Biochemist: Which surface does this nanobody cover on its target, the uncharacterized HTH-type transcriptional regulator R00410 from Rhizobium meliloti?

Target: MIENKKKPNPIDIHVGSRIRLRRTMLGMSQEKLGESLGITFQQIQKYEKGTNRVGASRLQNISQILNVPVSFFFEDAPGDGGGTGPGMAEASSSNYVVDFLSSSEGLQLNRAFVKISDPKVRRKLVDLVKALAAEAESE

Starting nanobody: EVQLVESGGGLVQPGRSLTLSCAASGSITEDNIMGWYRQAPGKQRELVAAILRRYSMYADSVKGRFTISRDNAKNSIYLQMNSLRPEDTALYYCARAEGDDGSAFYWGQGTQVTVSS

Backbone model:
Amino acid sequence: MIENKKKPNPIDIHVGSRIRLRRTMLGMSQEKLGESLGITFQQIQKYEKGTNRVGASRLQNISQILNVPVSFFFEDAPGDGGGTGPGMAEASSSNYVVDFLSSSEGLQLNRAFVKISDPKVRRKLVDLVKALAAEAESE
Amino acid sequence: EVQLVESGGGLVQPGRSLTLSCAASGSITEDNIMGWYRQAPGKQRELVAAILRRYSMYADSVKGRFTISRDNAKNSIYLQMNSLRPEDTALYYCARAEGDDGSAFYWGQGTQVTVSS
Repeated sequence: MIENKKKPNPIDIHVGSRIRLRRTMLGMSQEKLGESLGITFQQIQKYEKGTNRVGASRLQNISQILNVPVSFFFEDAPGDGGGTGPGMAEASSSNYVVDFLSSSEGLQLNRAFVKISDPKVRRKLVDLVKALAAEAESE
Repeated sequence: EVQLVESGGGLVQPGRSLTLSCAASGSITEDNIMGWYRQAPGKQRELVAAILRRYSMYADSVKGRFTISRDNAKNSIYLQMNSLRPEDTALYYCARAEGDDGSAFYWGQGTQVTVSS
């Protein structure tokens, strides 16, 4: 028998570890989490060990069930500045959007933006932010 | 059987610091989830902090003031409590999650922390 040839991706191990930590502190079993997602506890085990990648939509569902923002699952990544070394933050210096979306400021901005139903107003806001960002880059 | 023994509690003035320690009778590894809970009189036991490998989480009420850490060589976890307030007064329990499922915990007997003038 050939054992698994794939190594788990470090990011998948990290996300899985964060899921396990949060689920456990809530006193929730793997079976209960699986039931809430409509999957088996064996699939939950694979997610938590990082041997099965959690897709984006599934991760959003997990965040809702576990009552944390999606950003929680990326805190303390190798190189992340979330109270530890520069893991995920360094490895994802090009991924600063994820850090912003999880920040208090990012959440407040997004909550306000989604309340604006007029597409013209939304576009004007996007254009304004782009213009301000272009100015900051020239400094 | 896993036994957890807390220490470091006591009576302190507001604004001071304490370090709680929890020694486990068995080996702890990076994959063991451990944490601190507290229970004030007349209140439910609440999570204070938890650690898995290098990953930590904190209750909002203590974030920025408390730090959990782990020393696997000493089979211990610690809770550094800075800027203590009277509302931190509680019996502090060390906890270790049972198995991978983590639906049950091993608990210590608790160590009392009292913050008053």

Structural biologist: A mostly helical face, where target L21 and M25 offer a hydrophobic patch beside the arginines R18, R20, R22 and R23. Numbering is sequential along each chain, not an antibody scheme. All the structures and binding effects we discuss are computed, not measured.

Biochemist: Call the best design so far the incumbent, beginning with that nanobody. What does S56→Y do in CDR2?

Structural biologist: Binder S56 hydrogen-bonds to target R18 through its backbone. The swap leaves predicted binding about the same. Tyrosine keeps that bond, which needs no particular side chain, and the incumbent stays.

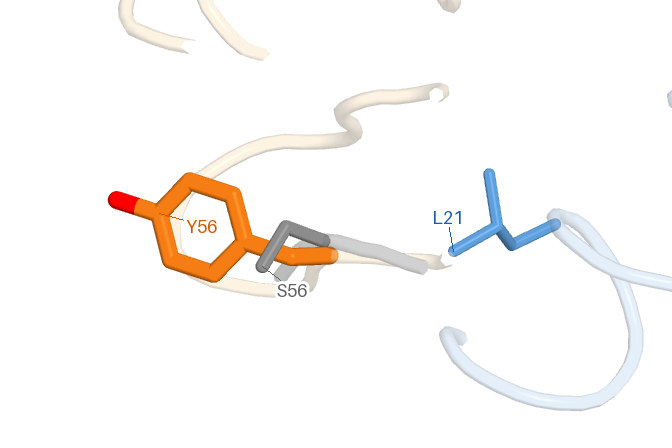
S56→Y near target L21, with the old side chain gray, the new one orange and target residues blue, and the old binder laid onto the new pose. Dashes in these pictures mark polar contacts in a single prediction; the text goes by what most predictions agree on, which may be fewer bonds.

Biochemist: And D100→F, in CDR3?

Structural biologist: Binder D100 makes a salt bridge with target R20 and a backbone hydrogen bond to target R23. This design is predicted to bind about as well, so it isn't kept. F100 lies against target R20, Q30, Q45, E48 and K49, its backbone bonding to R20, while binder D101 gains a salt bridge with target R23. These gains may offset the lost charge pair.

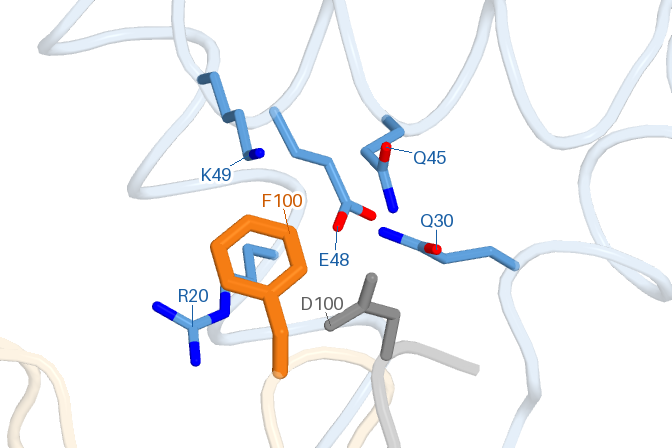
D100→F among target R20, Q30, Q45, E48 and K49.

Biochemist: What about Y55→K + D100→Y + D101→I?

Structural biologist: Binder Y55 hydrogen-bonds to target H14 and rests against H14, S17, R18 and D76. Binder D100 pairs with target R20, and binder D101 bonds to target R23 and Q30 and touches S29. The combination is predicted to weaken binding greatly. No reliable pose emerges, so I can't describe new contacts or blame any one swap.

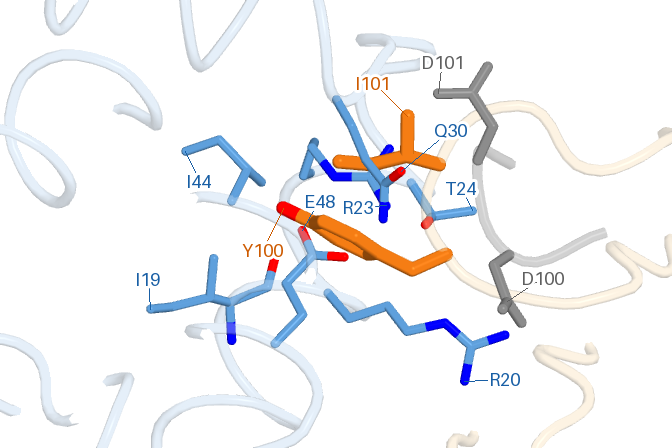
D100→Y + D101→I laid onto the earlier pose, near target R20, R23, Q30 and E48.

Biochemist: How does A50→E + Y55→F + S56→G fare?

Structural biologist: Binder A50 sits against target M25, while Y55 and S56 bond to target H14 and R18, respectively. The design is predicted to bind far worse, and its placement is uncertain. A charge beside methionine, a missing hydroxyl and a looser backbone could each contribute, but their effects aren't separated.

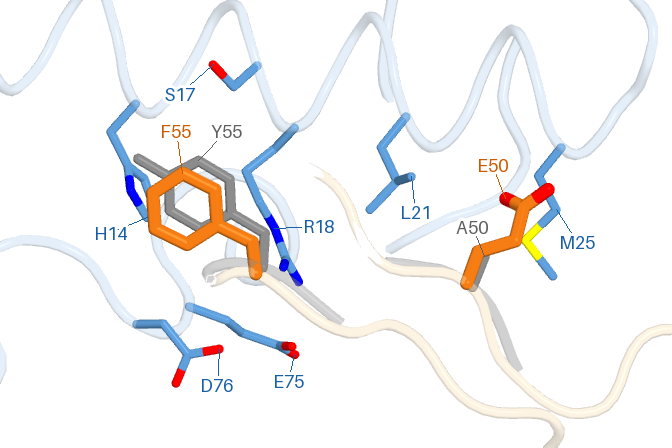
A50→E + Y55→F with target H14, S17, R18, M25 and D76.

Biochemist: What happens with R54→F?

Structural biologist: Binder R54 hydrogen-bonds to the backbone of target D76. Predicted binding is essentially unchanged. Phenylalanine finds no lasting contact, which suggests that the arginine's bond contributes little.

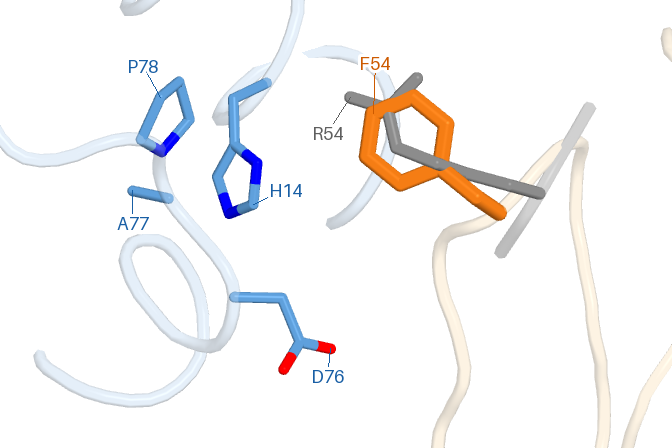
R54→F near target H14, D76, A77 and P78.

Biochemist: And D31→E + S56→Y + M57→E?

Structural biologist: The backbones of binder D31, in CDR1, and S56 bond to target R20 and R18, respectively. Binder M57 lies against target L21, R22, M25 and F72. Predicted binding comes out level with the incumbent. E31 adds a salt bridge with target R20. E57 forms one with target R22 and still touches L21, but gives up M25 and F72, and binder Y56 loses the backbone bond. Better charge pairing may balance those losses.

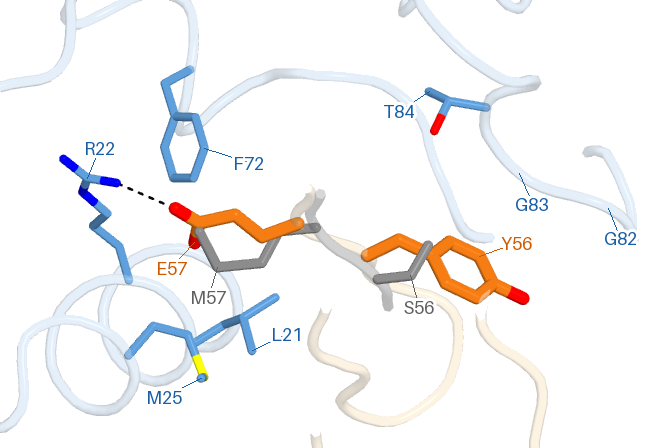
S56→Y + M57→E with target L21, R22, M25, F72, G82 and G83.

Biochemist: What does R54→L give?

Structural biologist: It removes the arginine's bond to target D76, with no appreciable change in predicted binding. Leucine only grazes target P78, so a hydrophobic side chain seems to have little to cover here.

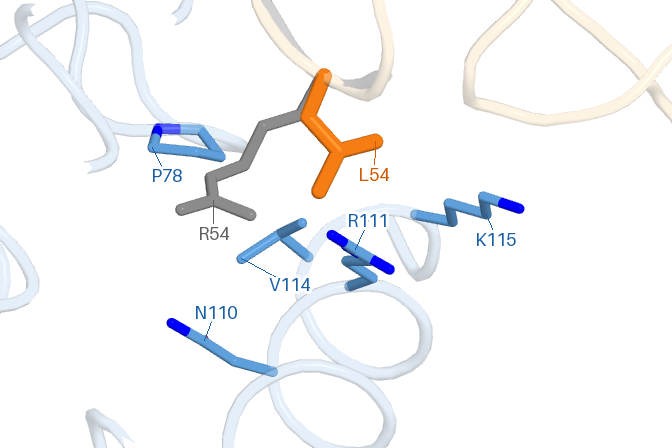
R54→L near target P78, N110, R111, V114 and K115, with the old binder laid onto the new pose.

Biochemist: And L52→V?

Structural biologist: Binder L52 nestles against target S17 and L21. Valine is predicted to weaken binding, and there is no trustworthy pose to inspect. Being shorter and branched nearer the backbone, it may fail to reach the helix surface that leucine covers.

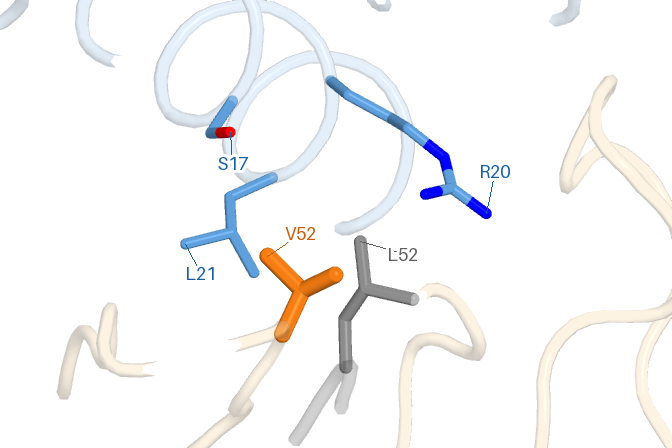
L52→V beside target S17, R20 and L21.

Biochemist: What about S103→T, in CDR3?

Structural biologist: Binder S103 just brushes target S29. The design is predicted to bind much like the incumbent. Threonine makes fuller contact with that serine, but one extra methyl against a polar loop apparently adds little.

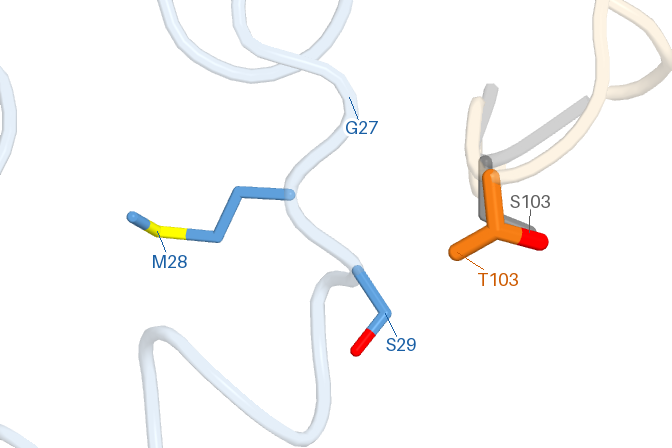
S103→T beside target G27, M28 and S29.

Biochemist: How does R54→K compare?

Structural biologist: It keeps the positive charge of the arginine that bonds to target D76. Predicted binding holds steady, although lysine has no persistent partner. That agrees with phenylalanine and leucine here, and the starting nanobody remains the incumbent.

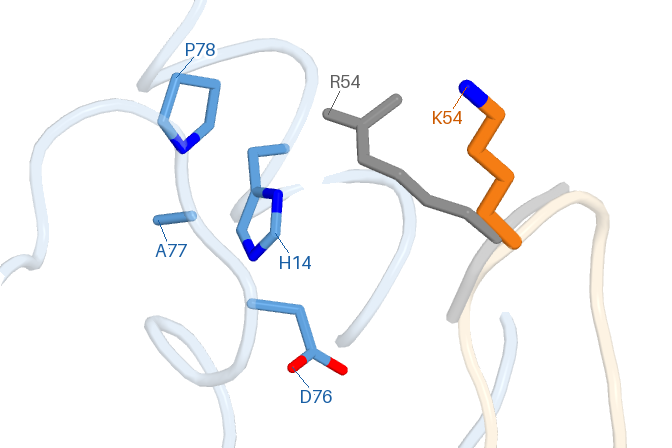
R54→K near target H14, D76, A77 and P78.

Biochemist: And Y55→A?

Structural biologist: That removes the ring lying against target H14, S17, R18 and D76, along with its hydrogen bond to H14. The swap is predicted to strengthen binding, and this design becomes the incumbent. A55 touches only target R18. Elsewhere, binder L52 gains contact with target R20, binder R53 meets target I13, and binder D101 forms a salt bridge with target R23, though binder I33 loses target M25. Perhaps a small side chain lets the loops settle better. Some of those gains also appear in designs with unchanged outcomes, so they aren't a full explanation.

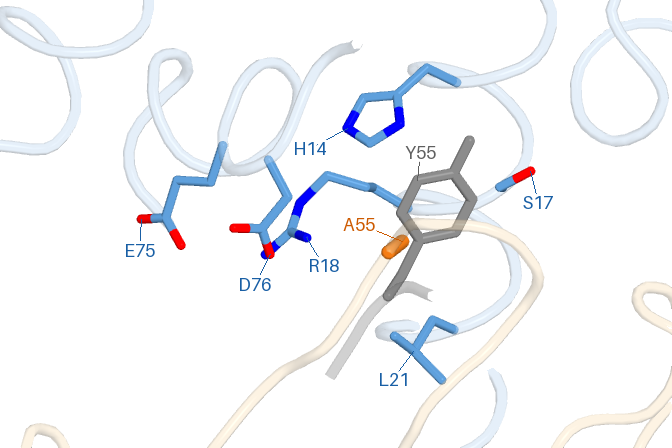
Y55→A among target H14, S17, R18, L21, E75 and D76.

Biochemist: With A55 carried forward, what does M57→I + E98→K + D101→N do?

Structural biologist: In the incumbent, M57 touches target L21, R22 and M25, and binder E98 has no stable partner. Binder D101 has its salt bridge and backbone bond to target R23, touches S29 and bonds to the backbone of Q30. The design is predicted to bind better, so all three swaps are kept.

I57 fits against target L21, M25 and F72. N101 loses the salt bridge but keeps the backbone bond to target R23, rests against Q30 with a backbone-to-backbone bond, and hydrogen-bonds to Q45. Binder K98 has no stable partner either. Isoleucine plausibly suits the hydrophobic patch and asparagine the polar edge, but no single swap can take the credit.

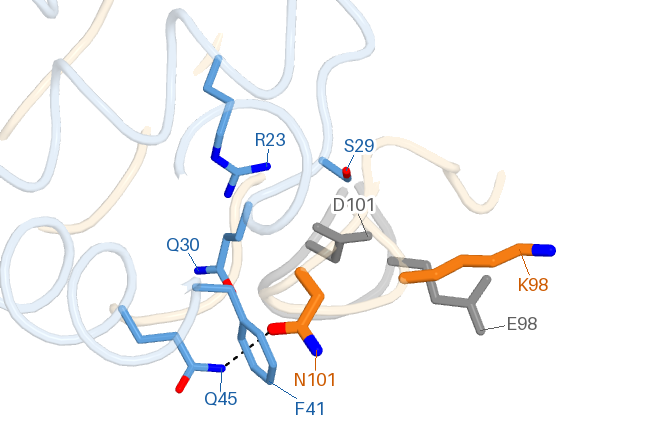
E98→K + D101→N with target R23, S29, Q30, F41 and Q45.

Biochemist: From there, what about I57→G?

Structural biologist: Binder I57 covers target L21, M25 and F72. Glycine is predicted to weaken binding, so isoleucine stays. G57 scarcely reaches target L21 and M25, and CDR3 loses some contacts too. Lost hydrophobic packing is a likely cost. The earlier glutamate also gave up some packing, but brought a salt bridge and came with other swaps.

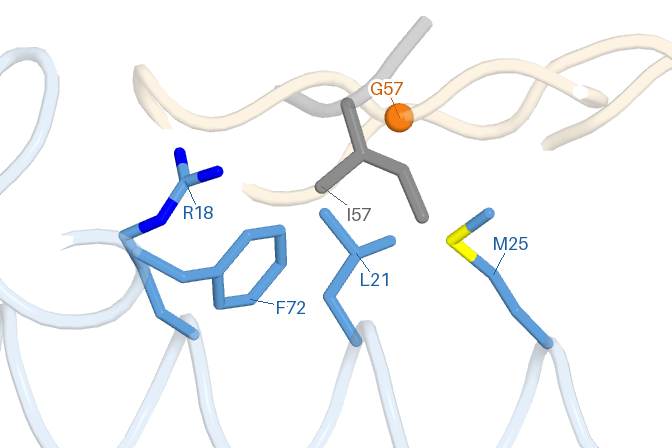
I57→G beside target R18, L21, M25 and F72.

Biochemist: And D31→E by itself?

Structural biologist: Binder D31 bonds through its backbone to target R20. Glutamate is predicted to strengthen binding and joins the incumbent. It shows the same backbone bond, so the contacts don't explain the gain. Its longer reach might bring negative charge nearer the arginine, but the salt bridge from the earlier combination doesn't appear here.

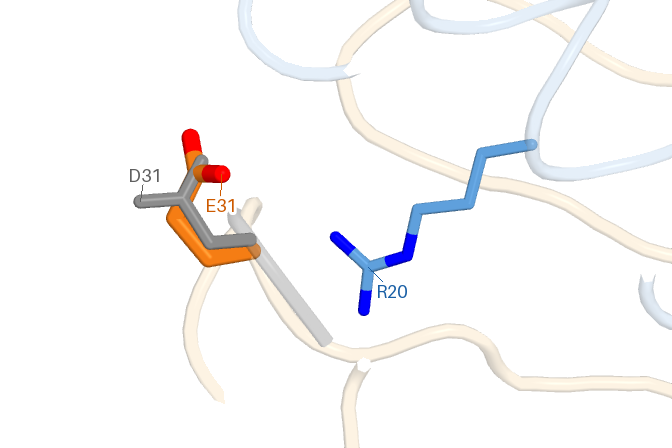
D31→E beside target R20.

Biochemist: What does D100→W do on that background?

Structural biologist: Binder D100 lies against target R20, forms a salt bridge with it, and bonds through its backbone to target R23. This design is predicted to bind worse. Tryptophan keeps the backbone bond and touches target R20, E48 and K49, but loses the charge pair. Phenylalanine was tolerated earlier, so charge alone is an unlikely explanation; the bulkier ring or the changed neighbors, including binder N101, may matter.

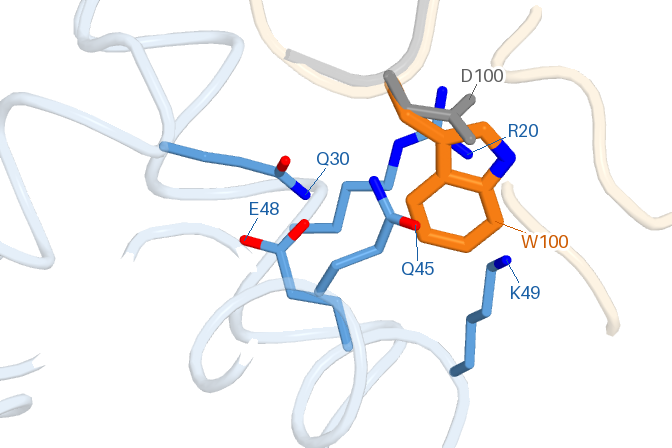
D100→W among target R20, Q30, Q45, E48 and K49.

Biochemist: Which design is best overall?

Structural biologist: The one carrying D31→E + Y55→A + M57→I + E98→K + D101→N. It is predicted to bind far better than the start, with moderate confidence in the modelled interface.

Its sequence: EVQLVESGGGLVQPGRSLTLSCAASGSITEENIMGWYRQAPGKQRELVAAILRRASIYADSVKGRFTISRDNAKNSIYLQMNSLRPEDTALYYCARAKGDNGSAFYWGQGTQVTVSS

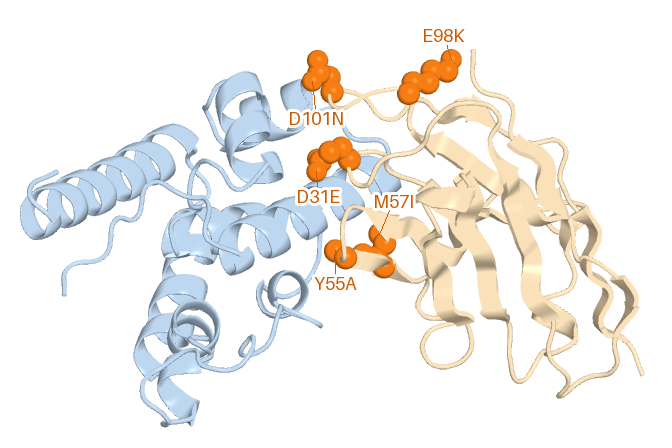
The whole final complex, with the target pale blue, the binder pale orange and side chains that differ from the start as orange spheres.

Biochemist: So what does this target want from a binder?

Structural biologist: The predictions favor hydrophobic cover over target L21, T24, M25 and F72. Binder L52 and I57 have the clearest support, since shrinking either is predicted to weaken binding. Binder I33, Y37, L47, A50 and F105 complete that surface, though none is varied alone.

Around target R20, they favor glutamate at binder position 31 and retaining aspartate at 100. Alanine is preferred to tyrosine at 55, despite touching less. Binder N101 fits beside target R23 and Q30, though its support comes from a combination, and binder R53 and the backbone of S56 bond to target S17 and R18. Binder position 54 tolerates varied side chains, while tyrosine at 56 and threonine at 103 make little difference.

The predictions argue against valine at 52, glycine at 57 and tryptophan at 100, and most strongly against the combinations Y55→K + D100→Y + D101→I and A50→E + Y55→F + S56→G.